# Side chains at a nanobody interface with a hexapeptide repeat protein

The starting design was a 117-residue nanobody (VHH) set against a Bacillota phosphonate metabolism protein of the transferase hexapeptide repeat family. All structures and binding effects described here came from computation, not from measurement.

Target sequence: MKLTKEVTIGQDVVLKQTVFSIYNKVGAHSVIENSSFGKYSYCEPYGMIQNTIIHSFVDIARNVRIGATQHPLHRPTTHHITYRRRMYDVANSDDEEFFAQRRGRITEIGHDVWIGHGAIIEAGIQIGNGAVVGSGAVVTHDVPPYAIVAGVPAKILRFRFDREQIAQLLRIAWWDWDDAVFRSRIDDFSLDIDSFIRKYRKG

Starting nanobody: QLQLVESGGGLVQAGGSLRLSCTASGSTNLMGWFRQGPGKEREFVASINVFNGNTYYVDSVKGRFTISRDNAKNTLYLQMNSLKSEDTAVYYCAAVPQDSFSGGFHWGKGTRVTVSS

Folding the sequences together gives this model.
Amino acid sequence: MKLTKEVTIGQDVVLKQTVFSIYNKVGAHSVIENSSFGKYSYCEPYGMIQNTIIHSFVDIARNVRIGATQHPLHRPTTHHITYRRRMYDVANSDDEEFFAQRRGRITEIGHDVWIGHGAIIEAGIQIGNGAVVGSGAVVTHDVPPYAIVAGVPAKILRFRFDREQIAQLLRIAWWDWDDAVFRSRIDDFSLDIDSFIRKYRKG
Amino acid sequence: QLQLVESGGGLVQAGGSLRLSCTASGSTNLMGWFRQGPGKEREFVASINVFNGNTYYVDSVKGRFTISRDNAKNTLYLQMNSLKSEDTAVYYCAAVPQDSFSGGFHWGKGTRVTVSS
């Protein structure tokens, strides 16, 4: 399979109000709503992604849930009848304020993030650039750049690199290189991290 | 704290037009308009998601109202055409701040629109 500058969409995908960039793939049986994909980002089959900004070079494994919506804990009932009112014939309109607020609770997946099989990212969470979310993790709080998190609830296990290396990578911001430059430098992504940083560090 | 400043309300005859504006002091994920008519509860009118430009409207204003945003000026607009007496209300700008973990709305003070028959 070769990816192109047009999104590749698997079998039985449901897309609603979602914007793509170049070299994107949406795996079979995925449901994606009110979201965006940066360049080179993809999801494997059975994803459910909602109200999410996915930046560039993001790897999303199978069965990942991003933007897991909440029910209203402060109401006398948590049942969706209070906002899906037409469905139950209890009003002529749904609770549009509730849905507008839900649409505005944006989850953000930074550049170069890897989200493992079966992970759940709650709504409104920011996953920092270069972070890793372990398989089966339930992420309930923001994740710092380059952190590796796992578990239920997810906790930081360690960082991919030391503090100085992370600072340099964030300044280099290689995910912002134009496509021709990135492609010309592809072999450098197999260098050890210190060699890569020495070659590209700014200032 | 995010501040929202509305303008553009006024008195207009039925069938007329008005354009409301709202300037936000900070980054937002979503901006929208709500209204509260005399003796009524506040209702959703329209919203726009900042990152992708998706717009949503309550059925009663579809085809008559247009929501838009000037990203450079962080300013939200509501173009209201073919106004009816039932559009009379205080119109509130609302936004979900980008840095709000809860995702709750911040509200402007409102601007009054009166549609005379």
């Amino acid at each position: 399979m070769k990816l192109t500058k047009e999104v590749t969409i698997g079998q039985d995908v449901v897309l609603k109000q979602t914007v793509f960039s170049i070299y994107n793939k949406v795996g079979a049986h995925s449901v994606i709503e009110n979201s965006s994909f940066g360049k080179y980002s993809y999801c494997e089959p059975y994803g459910m992604i909602q109200n999410t900004i996915i930046h560039s070079f993001v790897d999303i494994a199978r069965n990942v849930r991003i933007g897991a919506t909440q029910h209203p804990l402060h109401r006398p009932t948590t049942h969706h009848i209070t906002y899906r009112r037409r469905m139950y014939d209890v009003a002529n309109s749904d609770d549009e304020e509730f849905f507008a607020q839900r649409r505005g609770r944006i989850t953000e997946i930074g550049h170069d993030v890897w989200i493992g099989h079966g992970a759940i990212i709650e709504a409104g969470i920011q996953i920092g650039n270069g972070a890793v979310v372990g398989s089966g993790a339930v992420v309930t709080h923001d994740v710092p750049p380059y952190a590796i998190v796992a578990g239920v609830p997810a906790k930081i296990l360690r960082f991919r690199f030391d503090r100085e290396q992370i600072a340099q990578l964030l300044r280099i911001a290689w995910w912002d290189w134009d496509d021709a430059v990135f492609r010309s430098r592809i072999d450098d992504f197999s260098l050890d991290i210190d060699s890569f940083i020495r070659k590209y560090r700014k200032g | 704290q995010l501040q929202l400043v509305e303008s553009g309300g006024g008195l207009v005859q039925a069938g007329g037009s008005l354009r409301l504006s709202c300037t936000a002091s900070g980054s937002t994920n979503l901006m929208g308009w709500f209204r509260q008519g005399p003796g009524k509860e506040r209702e959703f009118v329209a919203s726009i998601n900042v990152f992708n430009g998706n717009t949503y409207y309550v059925d009663s204003v579809k085809g008559r109202f247009t929501i838009s945003r000037d990203n450079a000026k962080n300013t939200l607009y509501l173009q209201m055409n073919s106004l009816k007496s039932e559009d009379t209300a205080v119109y509130y700008c609302a936004a979900v701040p980008q840095d709000s973990f809860s995702g709750g709305f911040h509200w402007g003070k409102g601007t009054r629109v009166t549609v005379s028959s």

Residues are numbered sequentially along each chain, without an antibody numbering scheme. The nanobody's Phe34, Phe44, Phe105 and Trp107 lay against a helical stretch of the target, where binder Arg42 formed a salt bridge with Glu97. Binder Asn29, Leu30, Ser47 and Asn49 gathered around target Arg103 and Gly104 at the end of that helix. The second binding loop, CDR2, reached toward target Gln17, Asn34 and the adjoining strands.

Each mutant was made from the best design so far, the incumbent, and compared with it.

## The helix end and the adjoining strands

In the N29D mutant, the binder's predicted hold on the target was far weaker. Asn29, in CDR1, had hydrogen-bonded to the backbone of target Gly104 and rested against Gly104 and Ile106. Aspartate has a similar shape but is charged and lacks the amide's hydrogen-bond donor, which may have mattered. The mutant could not be placed reliably, so its contacts were unknown.

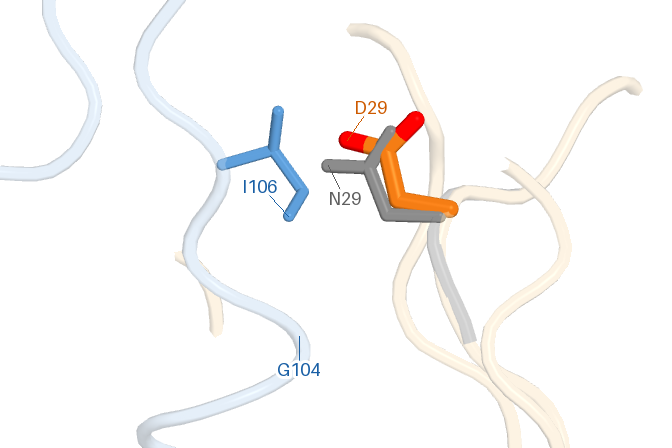
N29D laid onto the earlier design's pose, with the old side chain gray, the new one orange, and target Gly104 and Ile106 blue. Here and below, any dashes link polar atoms that lie close in one sampled model; the text goes by what most predictions agree on, which may be fewer bonds.

V96I rendered the binder stickier toward the target in the model, and this mutant became the incumbent. At the base of CDR3, valine had touched target Gly104, whereas isoleucine reached Gln101 as well. Its extra carbon probably improved the fit against the helix, although binder Trp107 lost contact with target Glu97.

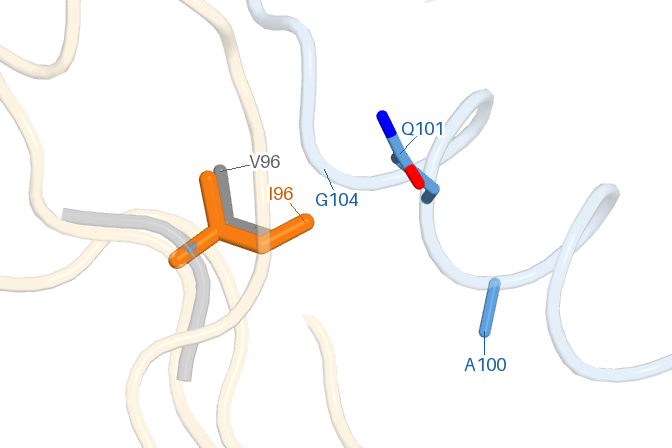
V96I beside target Ala100, Gln101 and Gly104.

When F51W was put into the binder, computed affinity fell sharply. Phe51, in CDR2, had covered target Asn34, Ser35, Ser36, Ile53 and Ile106. Tryptophan lost the serines, and binder Asn49 switched its hydrogen bond from the target's Arg103 backbone to Asn34. The larger ring apparently could not settle in the same way.

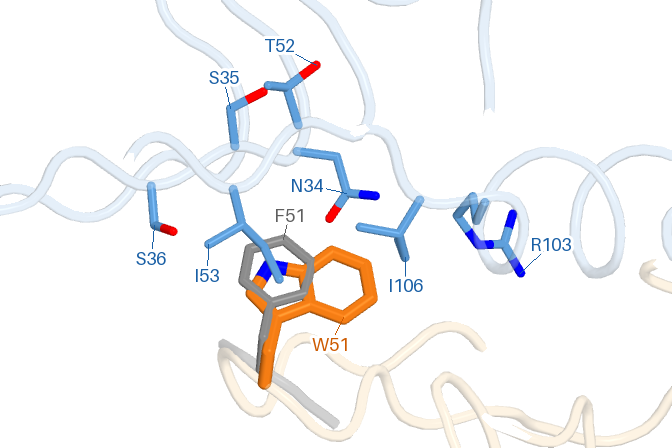
F51W with target Asn34, Ser35, Ser36, Ile53, Arg103 and Ile106.

Predicted affinity after Y56I stood far below that of the incumbent. Tyr56, on the flank of CDR2, had hydrogen-bonded to target Gln17 and leaned on Arg103. Isoleucine offers neither a polar group nor a flat ring, a plausible handicap here, though no dependable pose emerged to show its contacts.

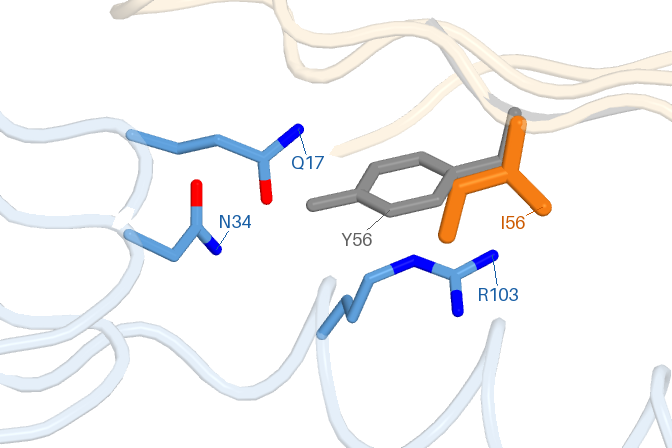
Y56I laid onto the earlier design's pose, near target Gln17, Asn34 and Arg103.

The N49L mutant was expected to bind on par with the incumbent and was not kept. Asn49's hydrogen bond to the target's Arg103 backbone gave way to glancing leucine contacts, and binder Leu30 and Ser47 also lost their interactions with Arg103. The contacts did not explain why these losses cost so little.

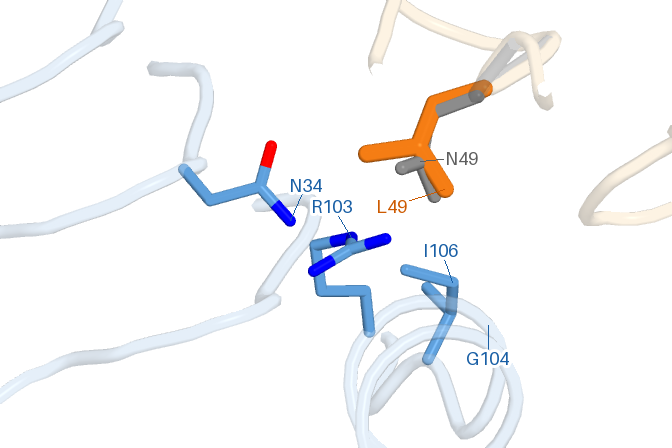
N49L among target Asn34, Arg103, Gly104 and Ile106.

## CDR3 near target Glu108

In the Q98R mutant, the binder's modelled hold on the target was stronger, and the substitution was carried forward alongside V96I. Gln98 had only grazed target Glu108 and Gln126. Arginine, longer and positively charged, formed a salt bridge with Glu108, and this pairing was the likely source of the gain.

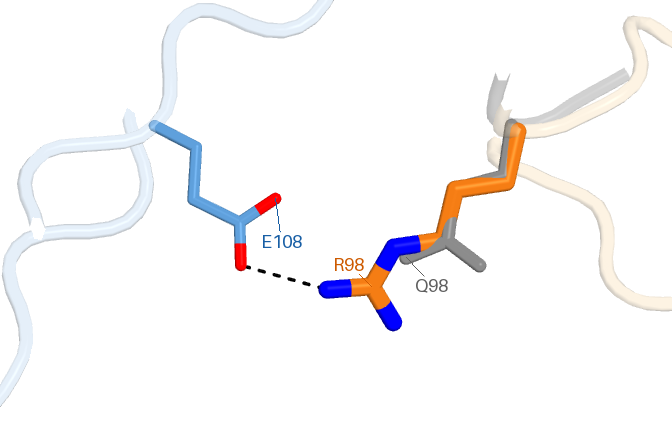
Q98R beside target Glu108.

## Around target Arg103 and Ile106

Y56S left the binder far less sticky toward the target in the prediction. Serine hydrogen-bonded to target Arg103 but gave up tyrosine's packing there and its bond to Gln17. Binder Asn49 also lost its bond to the Arg103 backbone, and Phe51 came away from target Asn34 and Ser35. Removing the ring seemed to loosen the wider loop.

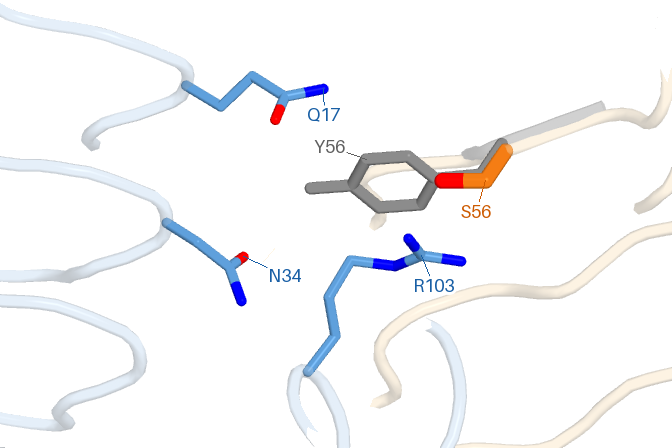
Y56S with target Gln17, Asn34 and Arg103.

When Y56H was put into the binder, predicted affinity rose, making this the new incumbent. Histidine also gave up the bond to target Gln17, but it both hydrogen-bonded to Arg103 and stayed packed against it. Set beside isoleucine and serine, it suggested that the position suited a flat ring bearing a polar group.

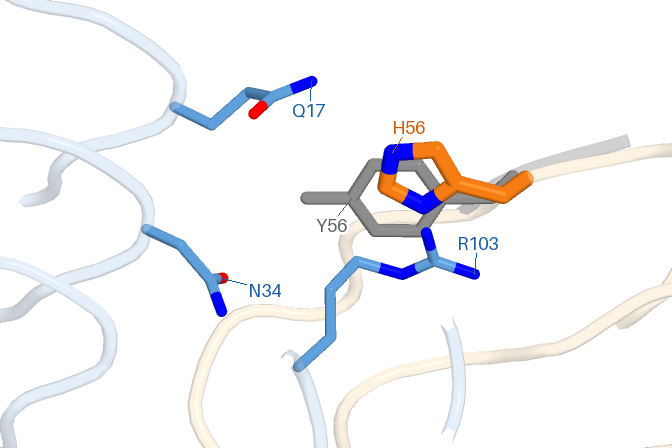
Y56H with target Gln17, Asn34 and Arg103.

Computed affinity after the paired substitutions N29S and F51A stood far below that of the incumbent. Both shortened side chains that had rested on target Ile106, removing the amide that bonded to Gly104 and the ring that covered the strands. No trustworthy placement was obtained, and the loss could not be assigned to either change alone.

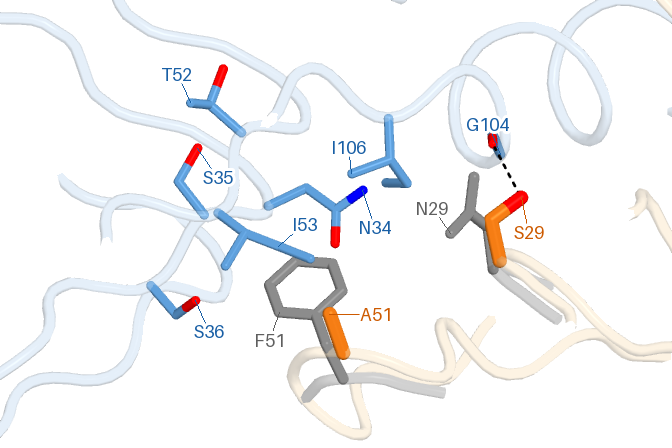
N29S and F51A with target Asn34, Ser35, Ser36, Ile53, Gly104 and Ile106.

## The target's loops and neighbouring strands

The F101R mutant was expected to bind far more weakly than the incumbent. Phe101, in CDR3, had only skimmed target Arg105, Gly124 and Ile125, and arginine merely brushed Asp142. The backbone of binder Thr55 gained a hydrogen bond to target Gln17, but Ser47 and Asn49 lost theirs to target Arg103, and Phe51 left target Asn34. The cost may have come from these distant shifts.

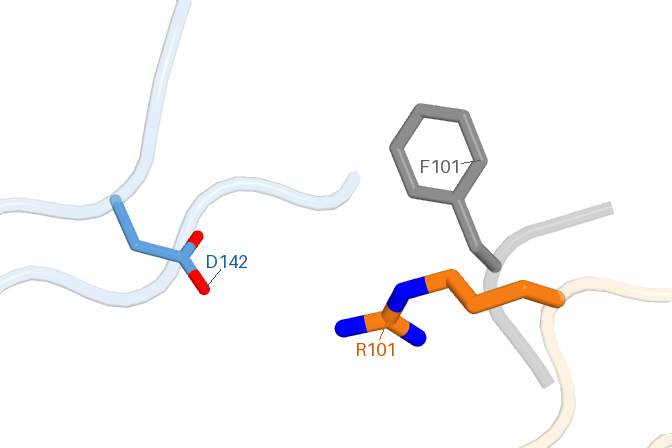
F101R near target Asp142, with the old binder laid onto the new pose.

In the N29R mutant, the predicted hold on the target was far weaker. Arginine still lay against target Ile106 but lost asparagine's hydrogen bond and packing at Gly104. Binder Phe51 also withdrew from target Asn34, Ser35 and Ser36, while Trp107 regained target Glu97. The long side chain was probably a poor match for a site fitted by a short amide.

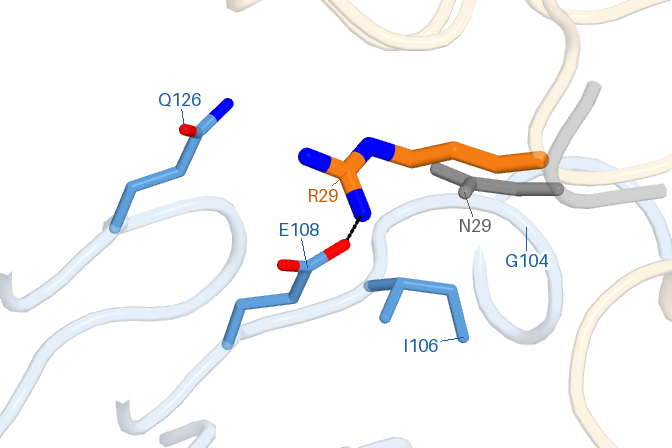
N29R with target Gly104, Ile106, Glu108 and Gln126.

F51M made the modelled binder far less sticky toward the target. Of the patch that phenylalanine had covered, methionine retained only target Ile53. Hydrophobicity alone seemed insufficient, perhaps because a flexible chain presents no broad, flat face.

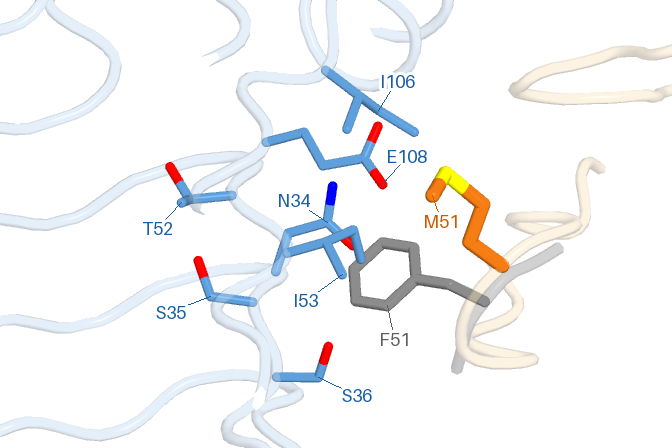
F51M with target Asn34, Ser35, Ser36, Ile53 and Ile106.

When D99Y and F101R were put into the binder together, computed affinity rose, and both were carried forward. Asp99 had lacked a steady partner, whereas Tyr99 lay against target Gln126. In place of phenylalanine's faint contacts, Arg101 formed a salt bridge with target Asp142, and its backbone hydrogen-bonded to Arg105. Since F101R alone had fared badly in the same incumbent, its effect may have depended on a loop shape influenced by position 99. D99Y was never tried alone.

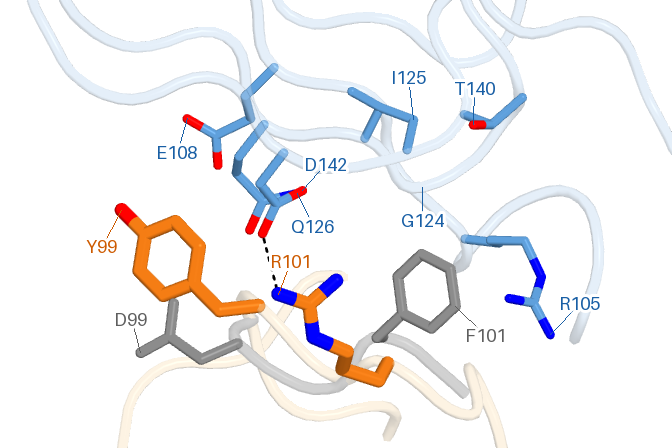
D99Y and F101R with target Arg105, Glu108, Gln126 and Asp142.

Predicted affinity after F51H stood about level with that of the incumbent, which kept Phe51. Of phenylalanine's target partners, histidine held only Ile53. Binder Asn49 moved its bond from target Arg103 to Asn34, Arg101 lost its bond to target Arg105, and Trp107 regained target Glu97. A ring near phenylalanine's size may have been tolerated, but the contacts did not explain the contrast with methionine, which had been tried in an earlier incumbent.

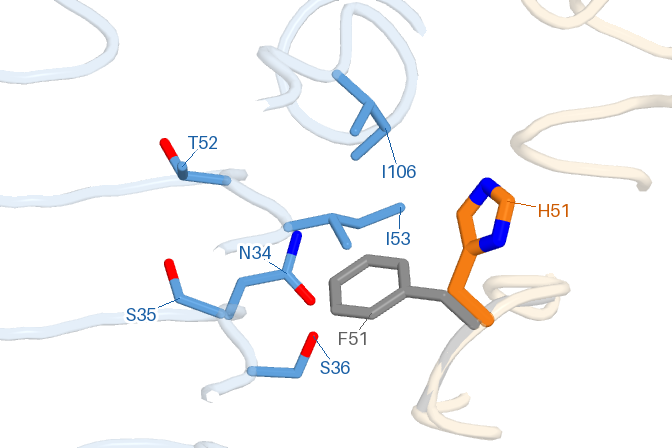
F51H with target Asn34, Ser35, Ser36, Ile53 and Ile106.

## Across the nanobody's binding loops

The mutant combining H56Y and Y99G was expected to bind about as well as the incumbent and was not adopted. Tyr56 still packed against target Arg103 but hydrogen-bonded to Gln17 instead, while Gly99 scarcely reached target Gln126. The effects could not be separated, but the result suggested that neither His56 nor the ring of Tyr99 was indispensable in this setting.

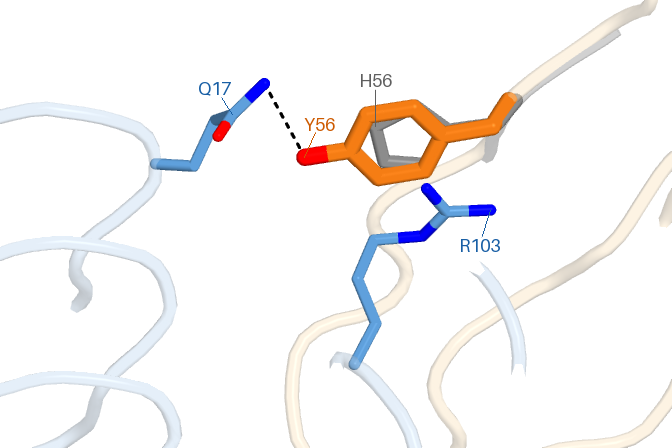
H56Y beside target Gln17 and Arg103.

In the N29L mutant, the binder's computed hold was weaker. Leucine, close to asparagine in size, kept target Ile106 but lost the contact and hydrogen bond with Gly104. Binder His56 and Arg101 also lost their hydrogen bonds to the target, and Tyr99 left target Gln126. Together with aspartate and arginine, this pointed to a preference for a compact, neutral hydrogen-bond donor.

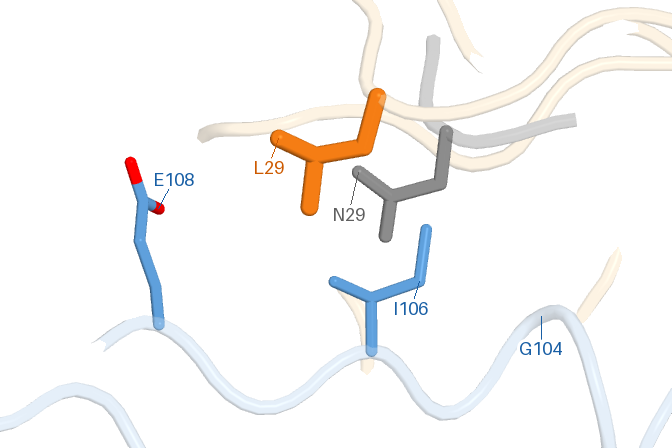
N29L with target Gly104, Ile106 and Glu108.

F51L rendered the binder less sticky toward the target in the model. Leucine kept target Ile53 and lost the rest of phenylalanine's patch. Histidine had done the same in this incumbent without a clear penalty, so ring shape may have counted for more than greasiness.

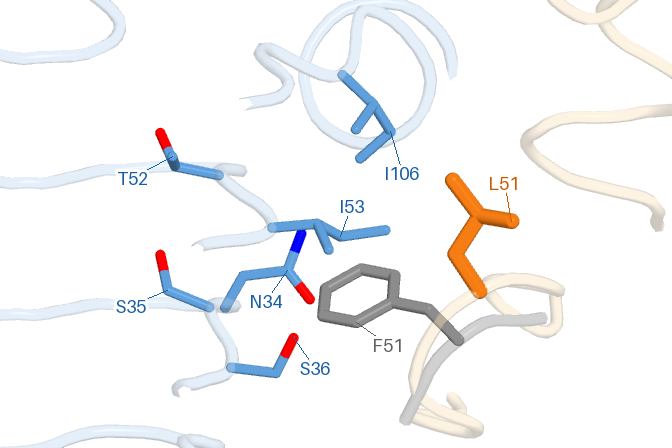
F51L with target Asn34, Ser35, Ser36, Ile53 and Ile106.

When G103N was put into the binder's CDR3, predicted affinity held roughly steady, and glycine was retained. The hydrogen bond to target Gln101 survived, since it came from the binder's backbone. Asparagine added packing against target Arg105, but binder Arg101 lost its backbone bond to that residue, so gain and loss may have cancelled.

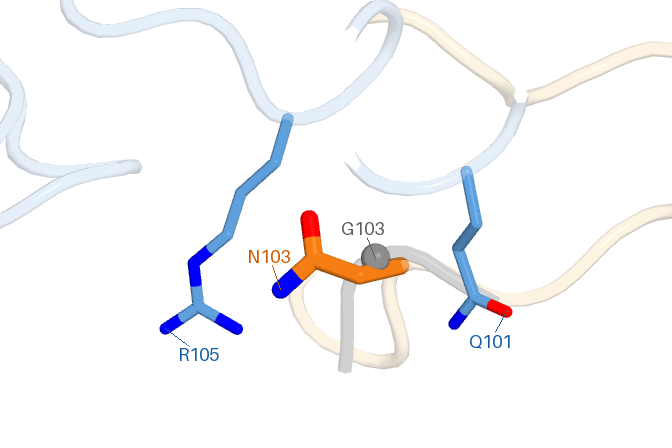
G103N beside target Gln101 and Arg105.

## The whole interface

The best design of the series carried V96I, Q98R, Y56H, D99Y and F101R. It was predicted to bind far better than the start, and its interface was modelled with confidence.

Final nanobody: QLQLVESGGGLVQAGGSLRLSCTASGSTNLMGWFRQGPGKEREFVASINVFNGNTHYVDSVKGRFTISRDNAKNTLYLQMNSLKSEDTAVYYCAAIPRYSRSGGFHWGKGTRVTVSS

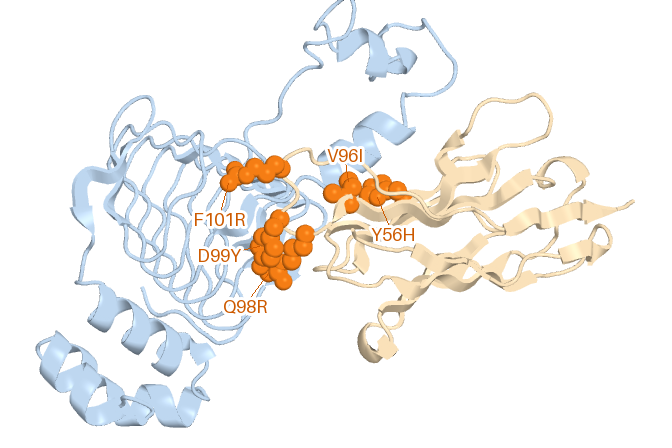
The whole final complex, with the target pale blue, the binder pale orange and the side chains that differ from the start as orange spheres.

The predictions favored a binder that gripped the end of the target's helix and the strands beside it. That meant asparagine at binder position 29 for the Gly104 backbone, and isoleucine at 96 against Gln101 and Gly104. Position 51 suited a single flat ring, phenylalanine or histidine. Position 56 suited a polar ring against target Arg103, with histidine ahead of tyrosine in the direct comparison. Binder Phe34, Arg42, Phe44 and Phe105 lined the helix, and Asn52 and Asn54 bonded to target Gln17 and Asn34, although none of these was varied.

In CDR3, the predictions favored positive charges facing the target's acids: Arg98 at Glu108, and Arg101 at Asp142, the latter only with Asp99 also replaced. They disfavored charged or purely hydrophobic replacements at 29, an oversized ring or a nonaromatic chain at 51, and loss of the ring at 56.